# Substitutions in a minibinder against a bacterial nuclease domain

The target is the Phage-Barnase-EndoU-ColicinE5/D-RelE like nuclease 2 domain-containing protein from Gammaproteobacteria.

Target sequence: MLVNAAPLIKEAADQQTWIDLALPDLRTLSRELRSAAIEEVKRAEDAEGALKILSDHFGFVDESLLAVTILTPVGNVAILRDKLAHIVEKRPDSRERYVRHAIDTLTGPFEVWKVLYDNGGYRMAFINAYEAKNDMLVVVDVRNGHVLWNFMHAPARAMNKHRQGELLYKRYILEDKEKGSHLAALNI

Starting binder sequence: SEEEKRERMIRFFAAVNRALLRRGLLALIGSVYEGKTPEELLADVEKRYGEEILAEAREIYRRL

Computed backbone of the complex, before any changes:
């Protein structure tokens, strides 16, 4: 099926992982490294309602607006109106419940990884972990020109597998020196 | 440097948006902050959402 039309795209072999970089295991991540809990959006009754929830939260303020931009620590990410429906089409997943987490993860991620494919393409995995009451991991996959592709919640074990490639950003410092305030940035 | 200023502004926006999202409010995305200085954005946030949200955003920023 894919042999002559387009080759099967696989992640490049031997990419550096979170283990190689001695980064924390998400399964046992300490609470002070987790983001504060965010309430889920109430699940919609159907895909049309779910799409409206996404459109509203991403700021599609009128029907003629086809794209919006979100600023992230690793550059701008485009959110395309016509790419939202596939995110919520599987109703048992009801991913619209996590739209706030997806936005929060894009703007203030725990880590961002550039994961290379063997054809020279890549994706970016924006990863965040939350406090226990709403303890879930949100992955935002950004493909081909920094376009939001998908987001989901998943167990920490599944999230660790996305932590490979080139580490573009981490929100934390592993050593004991990170004890002071960083409020100085508000003075710029 | 200009790059450091941009990074600080993005980090501040993340903190503001986190404070808003924790309250079930819509995040500031897209053209809302285009063409504005950090000072204009701080004033907009305080005027629209009050000092309580701005104070929380400052606390979140410190932890980011």
């Amino acid at each position: 099926m894919l042999v002559n039309a387009a080759p099967l795209i696989k992640e490049a072999a031997d990419q550096q992982t979170w283990i190689d970089l001695a980064l924390p295991d998400l399964r046992t991540l300490s609470r002070e490294l987790r983001s504060a809990a965010i309430e889920e959006v109430k699940r919609a009754e159907d895909a049309e309602g779910a799409l409206k929830i996404l459109s509203d939260h991403f700021g599609f303020v009128d029907e003629s607006l086809l794209a919006v931009t979100i600023l992230t620590p690793v550059g701008n990410v485009a959110i395309l109106r016509d790419k939202l429906a596939h995110i919520v089409e599987k109703r048992p997943d009801s991913r619209e419940r996590y739209v706030r987490h997806a936005i929060d993860t894009l703007t203030g991620p725990f880590e961002v990884w550039k994961v290379l494919y063997d054809n020279g393409g890549y994706r970016m995995a924006f990863i965040n972990a939350y406090e226990a009451k709403n303890d879930m991991l949100v992955v935002v996959d950004v493909r081909n020109g920094h376009v939001l592709w998908n987001f989901m919640h998943a167990p920490a074990r599944a999230m660790n597998k996305h932590r490979q490639g080139e580490l573009l950003y981490k929100r934390y410092i592993l050593e004991d020196k990170e004890k002071g305030s960083h409020l100085a940035a508000l003075n710029i | 440097s200009e790059e450091e200023k941009r990074e600080r502004m993005i980090r501040f926006f993340a903190a503001v948006n986190r404070a808003l999202l924790r309250r079930g409010l819509l995040a500031l995305i897209g053209s809302v902050y285009e063409g504005k200085t950090p000072e204009e954005l701080l004033a907009d946030v305080e005027k629209r959402y009050g000092e309580e949200i701005l104070a929380e955003a400052r606390e979140i920023y410190r932890r980011l």

All structures and outcomes here are computed predictions, not experimental measurements.

## Mutant 1

Problem: What does L21W, in the binder's first helix, do to the starting design?

Solution: The calculation favors it, making it the best design so far. Binder Leu21 lies against target Arg100, Ile103 and Asp104. Tryptophan keeps these neighbors and also reaches target Ile38, so its broad ring probably fills the site better. The pose shifts too, rearranging contacts elsewhere.

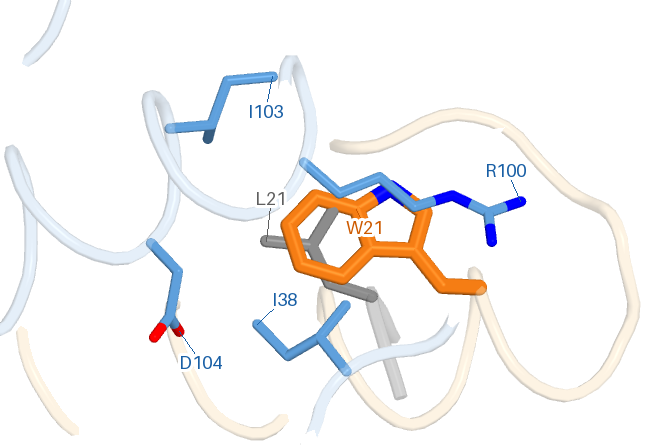
L21W beside target Ile38, Arg100, Ile103 and Asp104, with the old side chain gray, the new one orange and target residues blue. Only one of the repeated predictions is pictured each time, with dashes for its possible hydrogen bonds; some don't hold up in repeat predictions, and the text doesn't count them.

## Mutant 2

Problem: How does R11Y, in the same helix, compare with the best design so far?

Solution: It is strongly disfavored and is dropped. Binder Arg11 only grazes target Arg171, yet with tyrosine the binder has no reliable predicted placement. So slight a contact does not explain the loss.

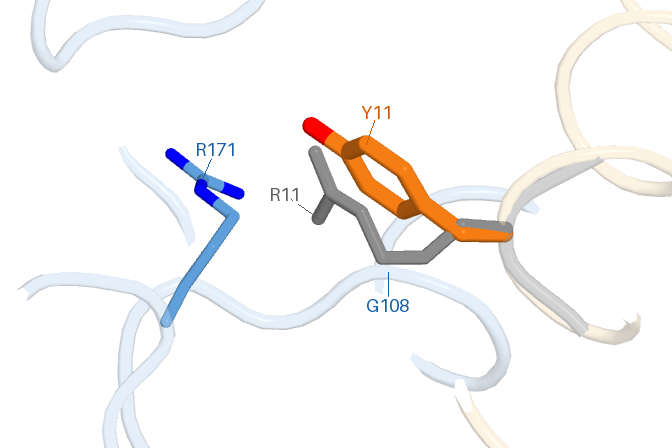
R11Y laid onto the earlier pose, near target Gly108 and Arg171.

## Mutant 3

Problem: What follows from I10V+L26R+G30S, spanning the first helix and the following loop?

Solution: The calculation strongly favors this mutant, and all three substitutions carry forward. Binder Val10 keeps isoleucine's contacts with target Leu71, Thr72 and Pro73 but loses Thr107. Binder Arg26 rests on target His57, as leucine did, and adds a salt bridge to target Asp56.

Binder Ser30 lies against target Ile70 and Leu71 and hydrogen-bonds to the Leu71 backbone. Glycine's hydrogen bond to the target Thr69 backbone is gone, but binder Ser31 now supplies one. The new polar pairings may help, though no substitution can be credited alone.

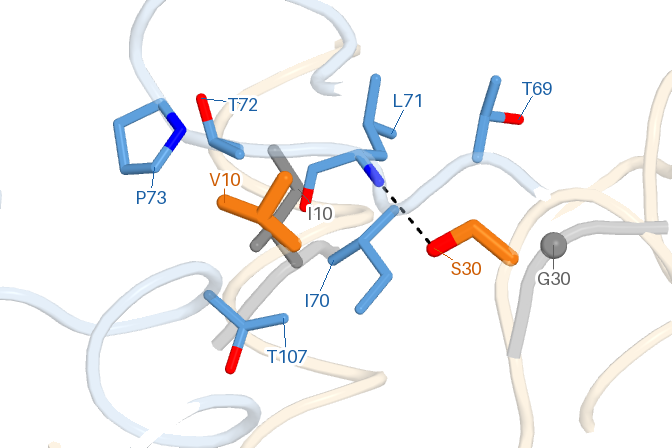
I10V and G30S beside target Thr69 through Pro73 and Thr107.

## Mutant 4

Problem: How does V10R fare in the first helix?

Solution: The calculation strongly disfavors it, so valine stays. Binder Val10 nestles against target Leu71, Thr72 and Pro73, whereas the arginine mutant finds no convincing pose. A long, charged side chain probably suits this largely nonpolar patch poorly.

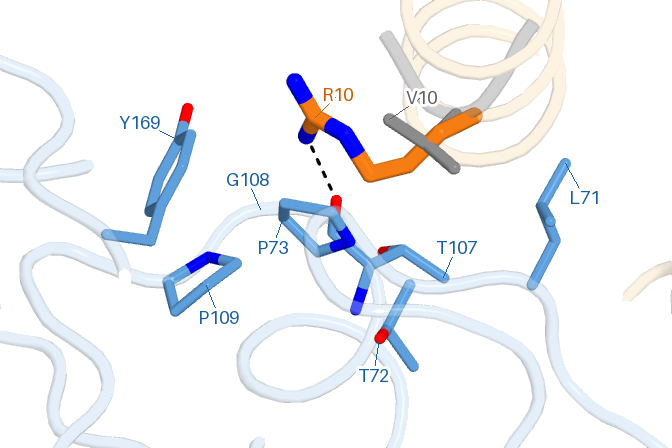
V10R with target Leu71, Thr72, Pro73, Thr107 and Tyr169.

## Mutant 5

Problem: What is the effect of A14S+R18M+R26Y, in the first helix and loop?

Solution: The combination is heavily disfavored and is discarded. Binder Ala14 hardly meets target Thr107, but binder Arg18 and Arg26 form salt bridges with target Asp104 and Asp56, respectively. Neutral methionine and tyrosine cannot replace those charges, which may be why no dependable pose emerges.

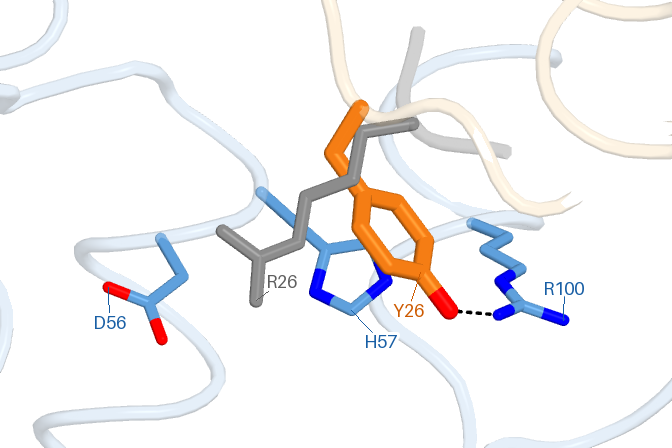
R26Y near target Asp56, His57 and Arg100.

## Mutant 6

Problem: How does the binder respond to W21F+S30E?

Solution: The calculation disfavors the pair by a wide margin, and neither is kept. The binding pose becomes uncertain. Phenylalanine offers less surface than binder Trp21 to the site around target Ile38 and Ile103, while glutamate brings bulk and charge where binder Ser30 meets the target's strand. Either could be responsible.

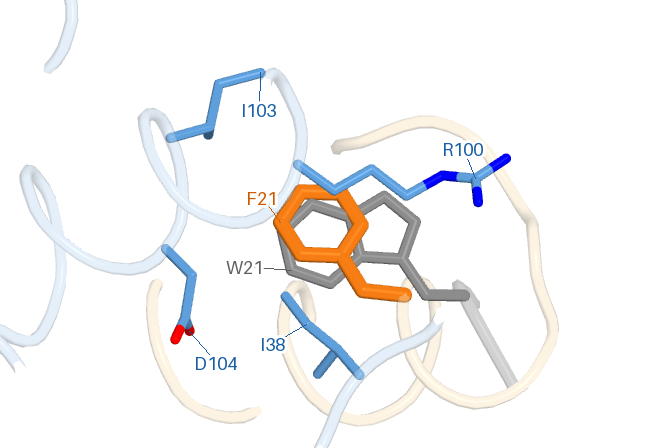
W21F beside target Ile38, Arg100, Ile103 and Asp104.

## Mutant 7

Problem: What happens with R6K+R8K+A14E, all in the first helix?

Solution: This mutant is strongly disfavored and set aside. Binder Arg6 lies on target Leu71 and Pro73 and hydrogen-bonds to the Pro73 backbone, while binder Arg8 has no lasting contact. Lysine lacks arginine's flat, hydrogen-bonding tip, and binder Glu14 would put a charge near target Thr107. With no trustworthy pose, the cause stays open.

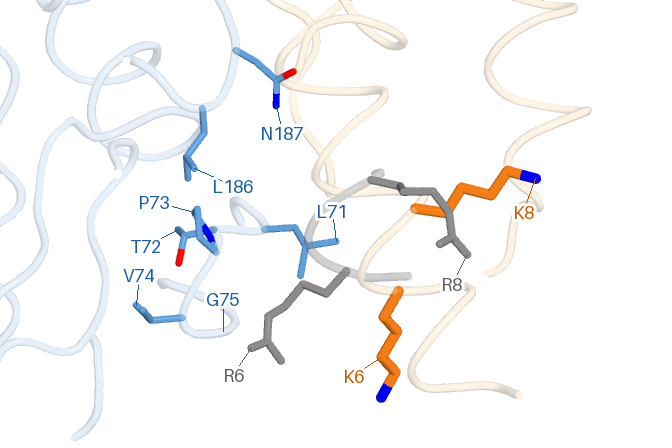
R6K and R8K with target Leu71 through Gly75, Leu186 and Asn187.

## Mutant 8

Problem: Where does E7R+R18I, in the same helix, leave the design?

Solution: The calculation strongly disfavors it, so the best design so far stands. Binder Glu7 has no stable target partner, but binder Arg18 pairs with target Asp104. Losing that salt bridge plausibly contributes to the unresolved pose, although E7R may matter too.

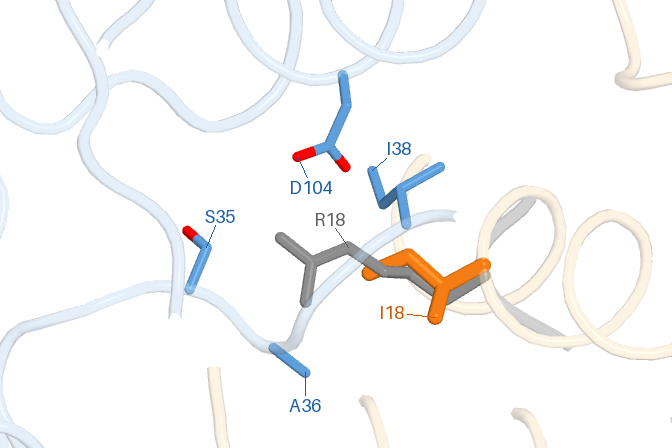
R18I laid onto the earlier pose, near target Ser35, Ala36, Ile38 and Asp104.

## Mutant 9

Problem: What does the calculation make of R6N+E7D+R22H, along the first helix?

Solution: It strongly disfavors the set, which is not retained. Binder Asn6 only brushes target Leu71, Thr72 and Pro73, losing arginine's packing and backbone hydrogen bond. Binder Asp7 gains a hydrogen bond to target Tyr169, and binder position 22 remains without a steady partner. The gain apparently fails to offset the loss.

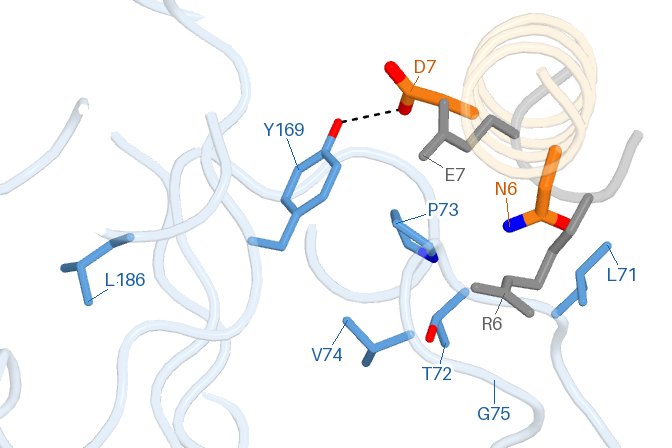
R6N and E7D near target Leu71, Pro73 and Tyr169.

## Mutant 10

Problem: And R6N+E7L+Y61H, in the first and third helices?

Solution: This too is strongly disfavored and left behind. Binder Leu7 newly meets target Pro73 and Tyr169, and binder His61 reaches target Asn187, but binder Asn6 has no persistent contact. Every mutant replacing binder Arg6 fares badly, suggesting that it matters, though none changes it alone.

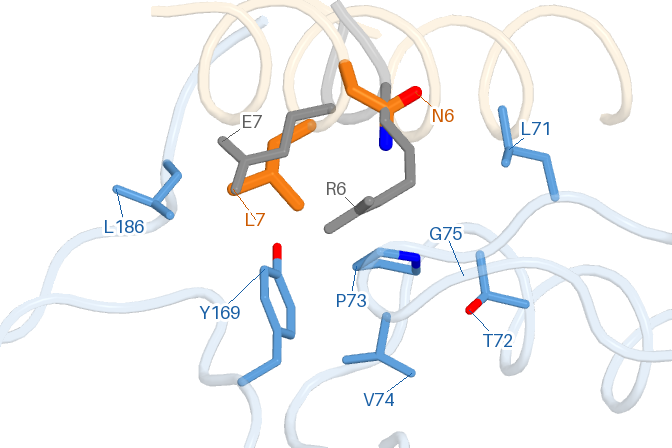
R6N and E7L near target Leu71, Pro73 and Tyr169.

## Mutant 11

Problem: What comes of L41I+A57V, in the binder's second and third helices?

Solution: The pair is favored by the calculation and joins the best design so far. Neither position touches the target steadily, before or after, so contacts do not explain the gain. The branched side chains might alter packing within the binder.

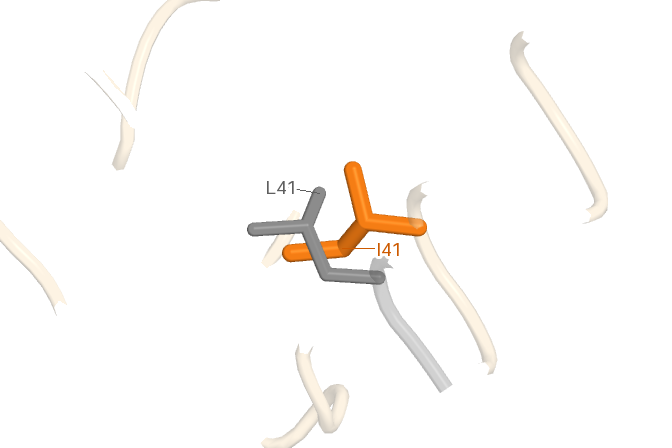
L41I, with no target residue close enough to be drawn.

## Mutant 12

Problem: How does I29K, in the binder's loop, compare?

Solution: It is strongly disfavored, and isoleucine remains. Binder Ile29 sits against the hydrophobic target residues Phe58 and Val68. Burying lysine's charge there would be costly, which probably explains why the mutant has no well-defined pose.

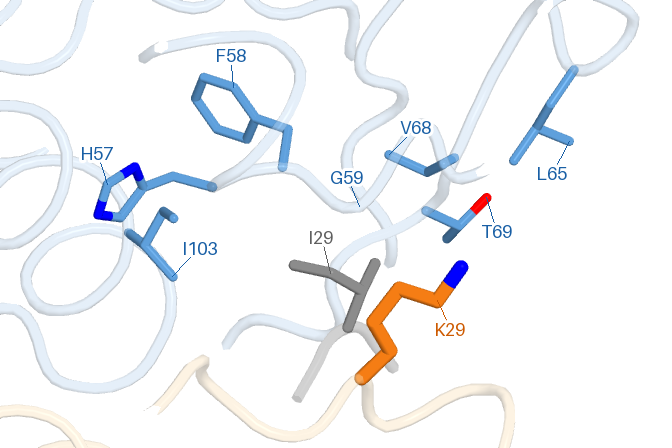
I29K near target Phe58, Val68 and Ile103.

## Mutant 13

Problem: What does R18L do in the first helix?

Solution: The calculation weighs heavily against it, so arginine stays. The salt bridge to target Asp104 disappears, and the binder adopts a different pose with its Leu18 against target Arg171. This lone substitution agrees with the methionine and isoleucine mutants, suggesting that the charge pair helps orient the binder.

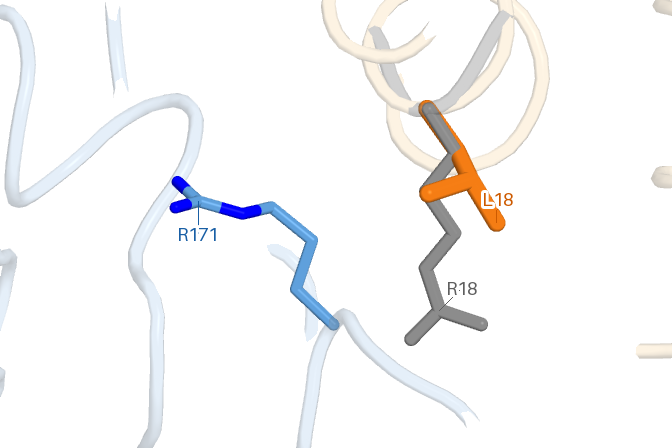
R18L near target Arg171, with the old binder laid onto the new pose.

## Mutant 14

Problem: What results from A27H, in the loop?

Solution: The mutant is strongly disfavored and is not adopted. Binder Ala27 touches target Ile103. Histidine keeps that contact, adds packing against target His57 and hydrogen-bonds to its backbone, but binder Arg26 loses its own contact with His57. The ring may crowd its neighbor, though the contacts hardly account for so large a drop.

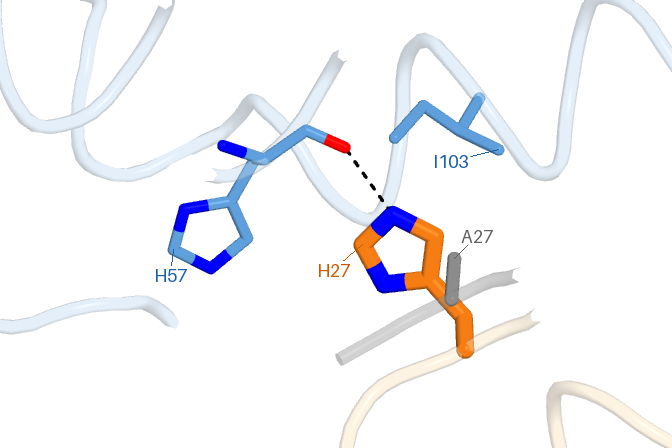
A27H beside target His57 and Ile103.

## Mutant 15

Problem: How does V10N+G24E, in the first helix and loop, fare?

Solution: The calculation strongly disfavors it, and both substitutions are dropped. No credible pose is found. Asparagine puts a polar group where binder Val10 meets target Leu71 and Pro73, while glutamate may strain the loop at binder Gly24, which only skims target Arg100. Their effects cannot be separated.

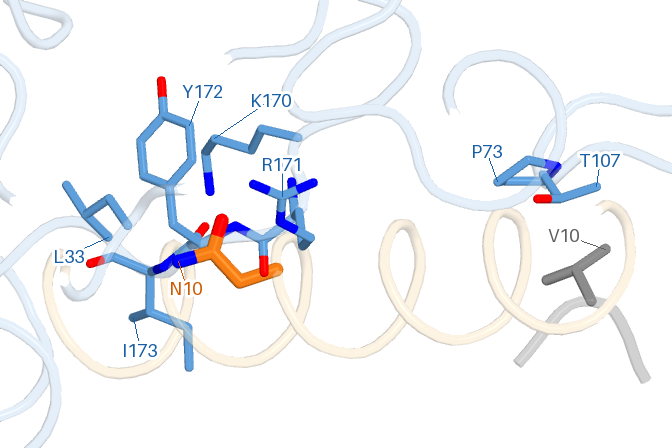
V10N laid onto the earlier pose, with target Pro73, Thr107 and Arg171 among the residues drawn.

## What the predictions favor for this target

The best design overall is mutant 11, carrying I10V+L21W+L26R+G30S+L41I+A57V. It is strongly favored over the start and has a confidently predicted interface.

Final binder sequence: SEEEKRERMVRFFAAVNRALWRRGLRALISSVYEGKTPEEILADVEKRYGEEILAEVREIYRRL

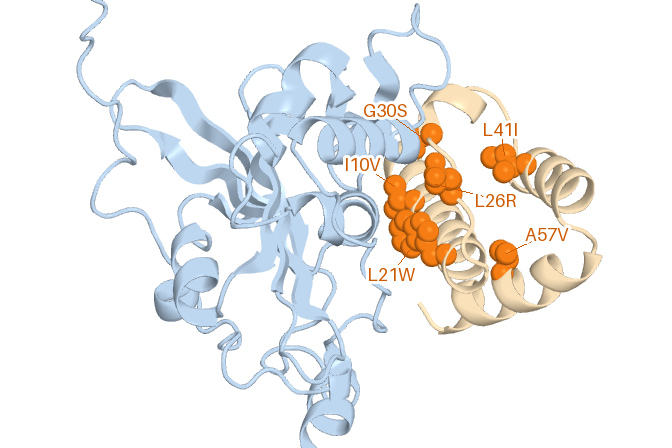
The final complex, with the target pale blue, the binder pale orange and side chains that differ from the start as orange spheres.

The predictions favor hydrophobic binder side chains at three sites: a large aromatic, Trp21, against target Ile38, Arg100, Ile103 and Asp104; a compact Val10 against target Leu71 through Pro73; and Ile29 against target Phe58 and Val68.

They also favor binder Arg18 paired with target Asp104 and, less certainly, binder Arg6 at the target Pro73 backbone. Binder Arg26 rests on target His57, although its salt bridge to Asp56 is not evident in the final model. Small residues suit the rest of this loop, with binder Ala27 on target Ile103, and binder Ser30 and Ser31 hydrogen-bonded to the target backbone at Leu71 and Thr69, respectively.

The calculation argues against positive charge at binder positions 10 and 29, a nonpolar residue at 18, tyrosine at 11 and histidine at 27. Added contacts alone do not ensure better predicted binding, particularly when existing ones are lost.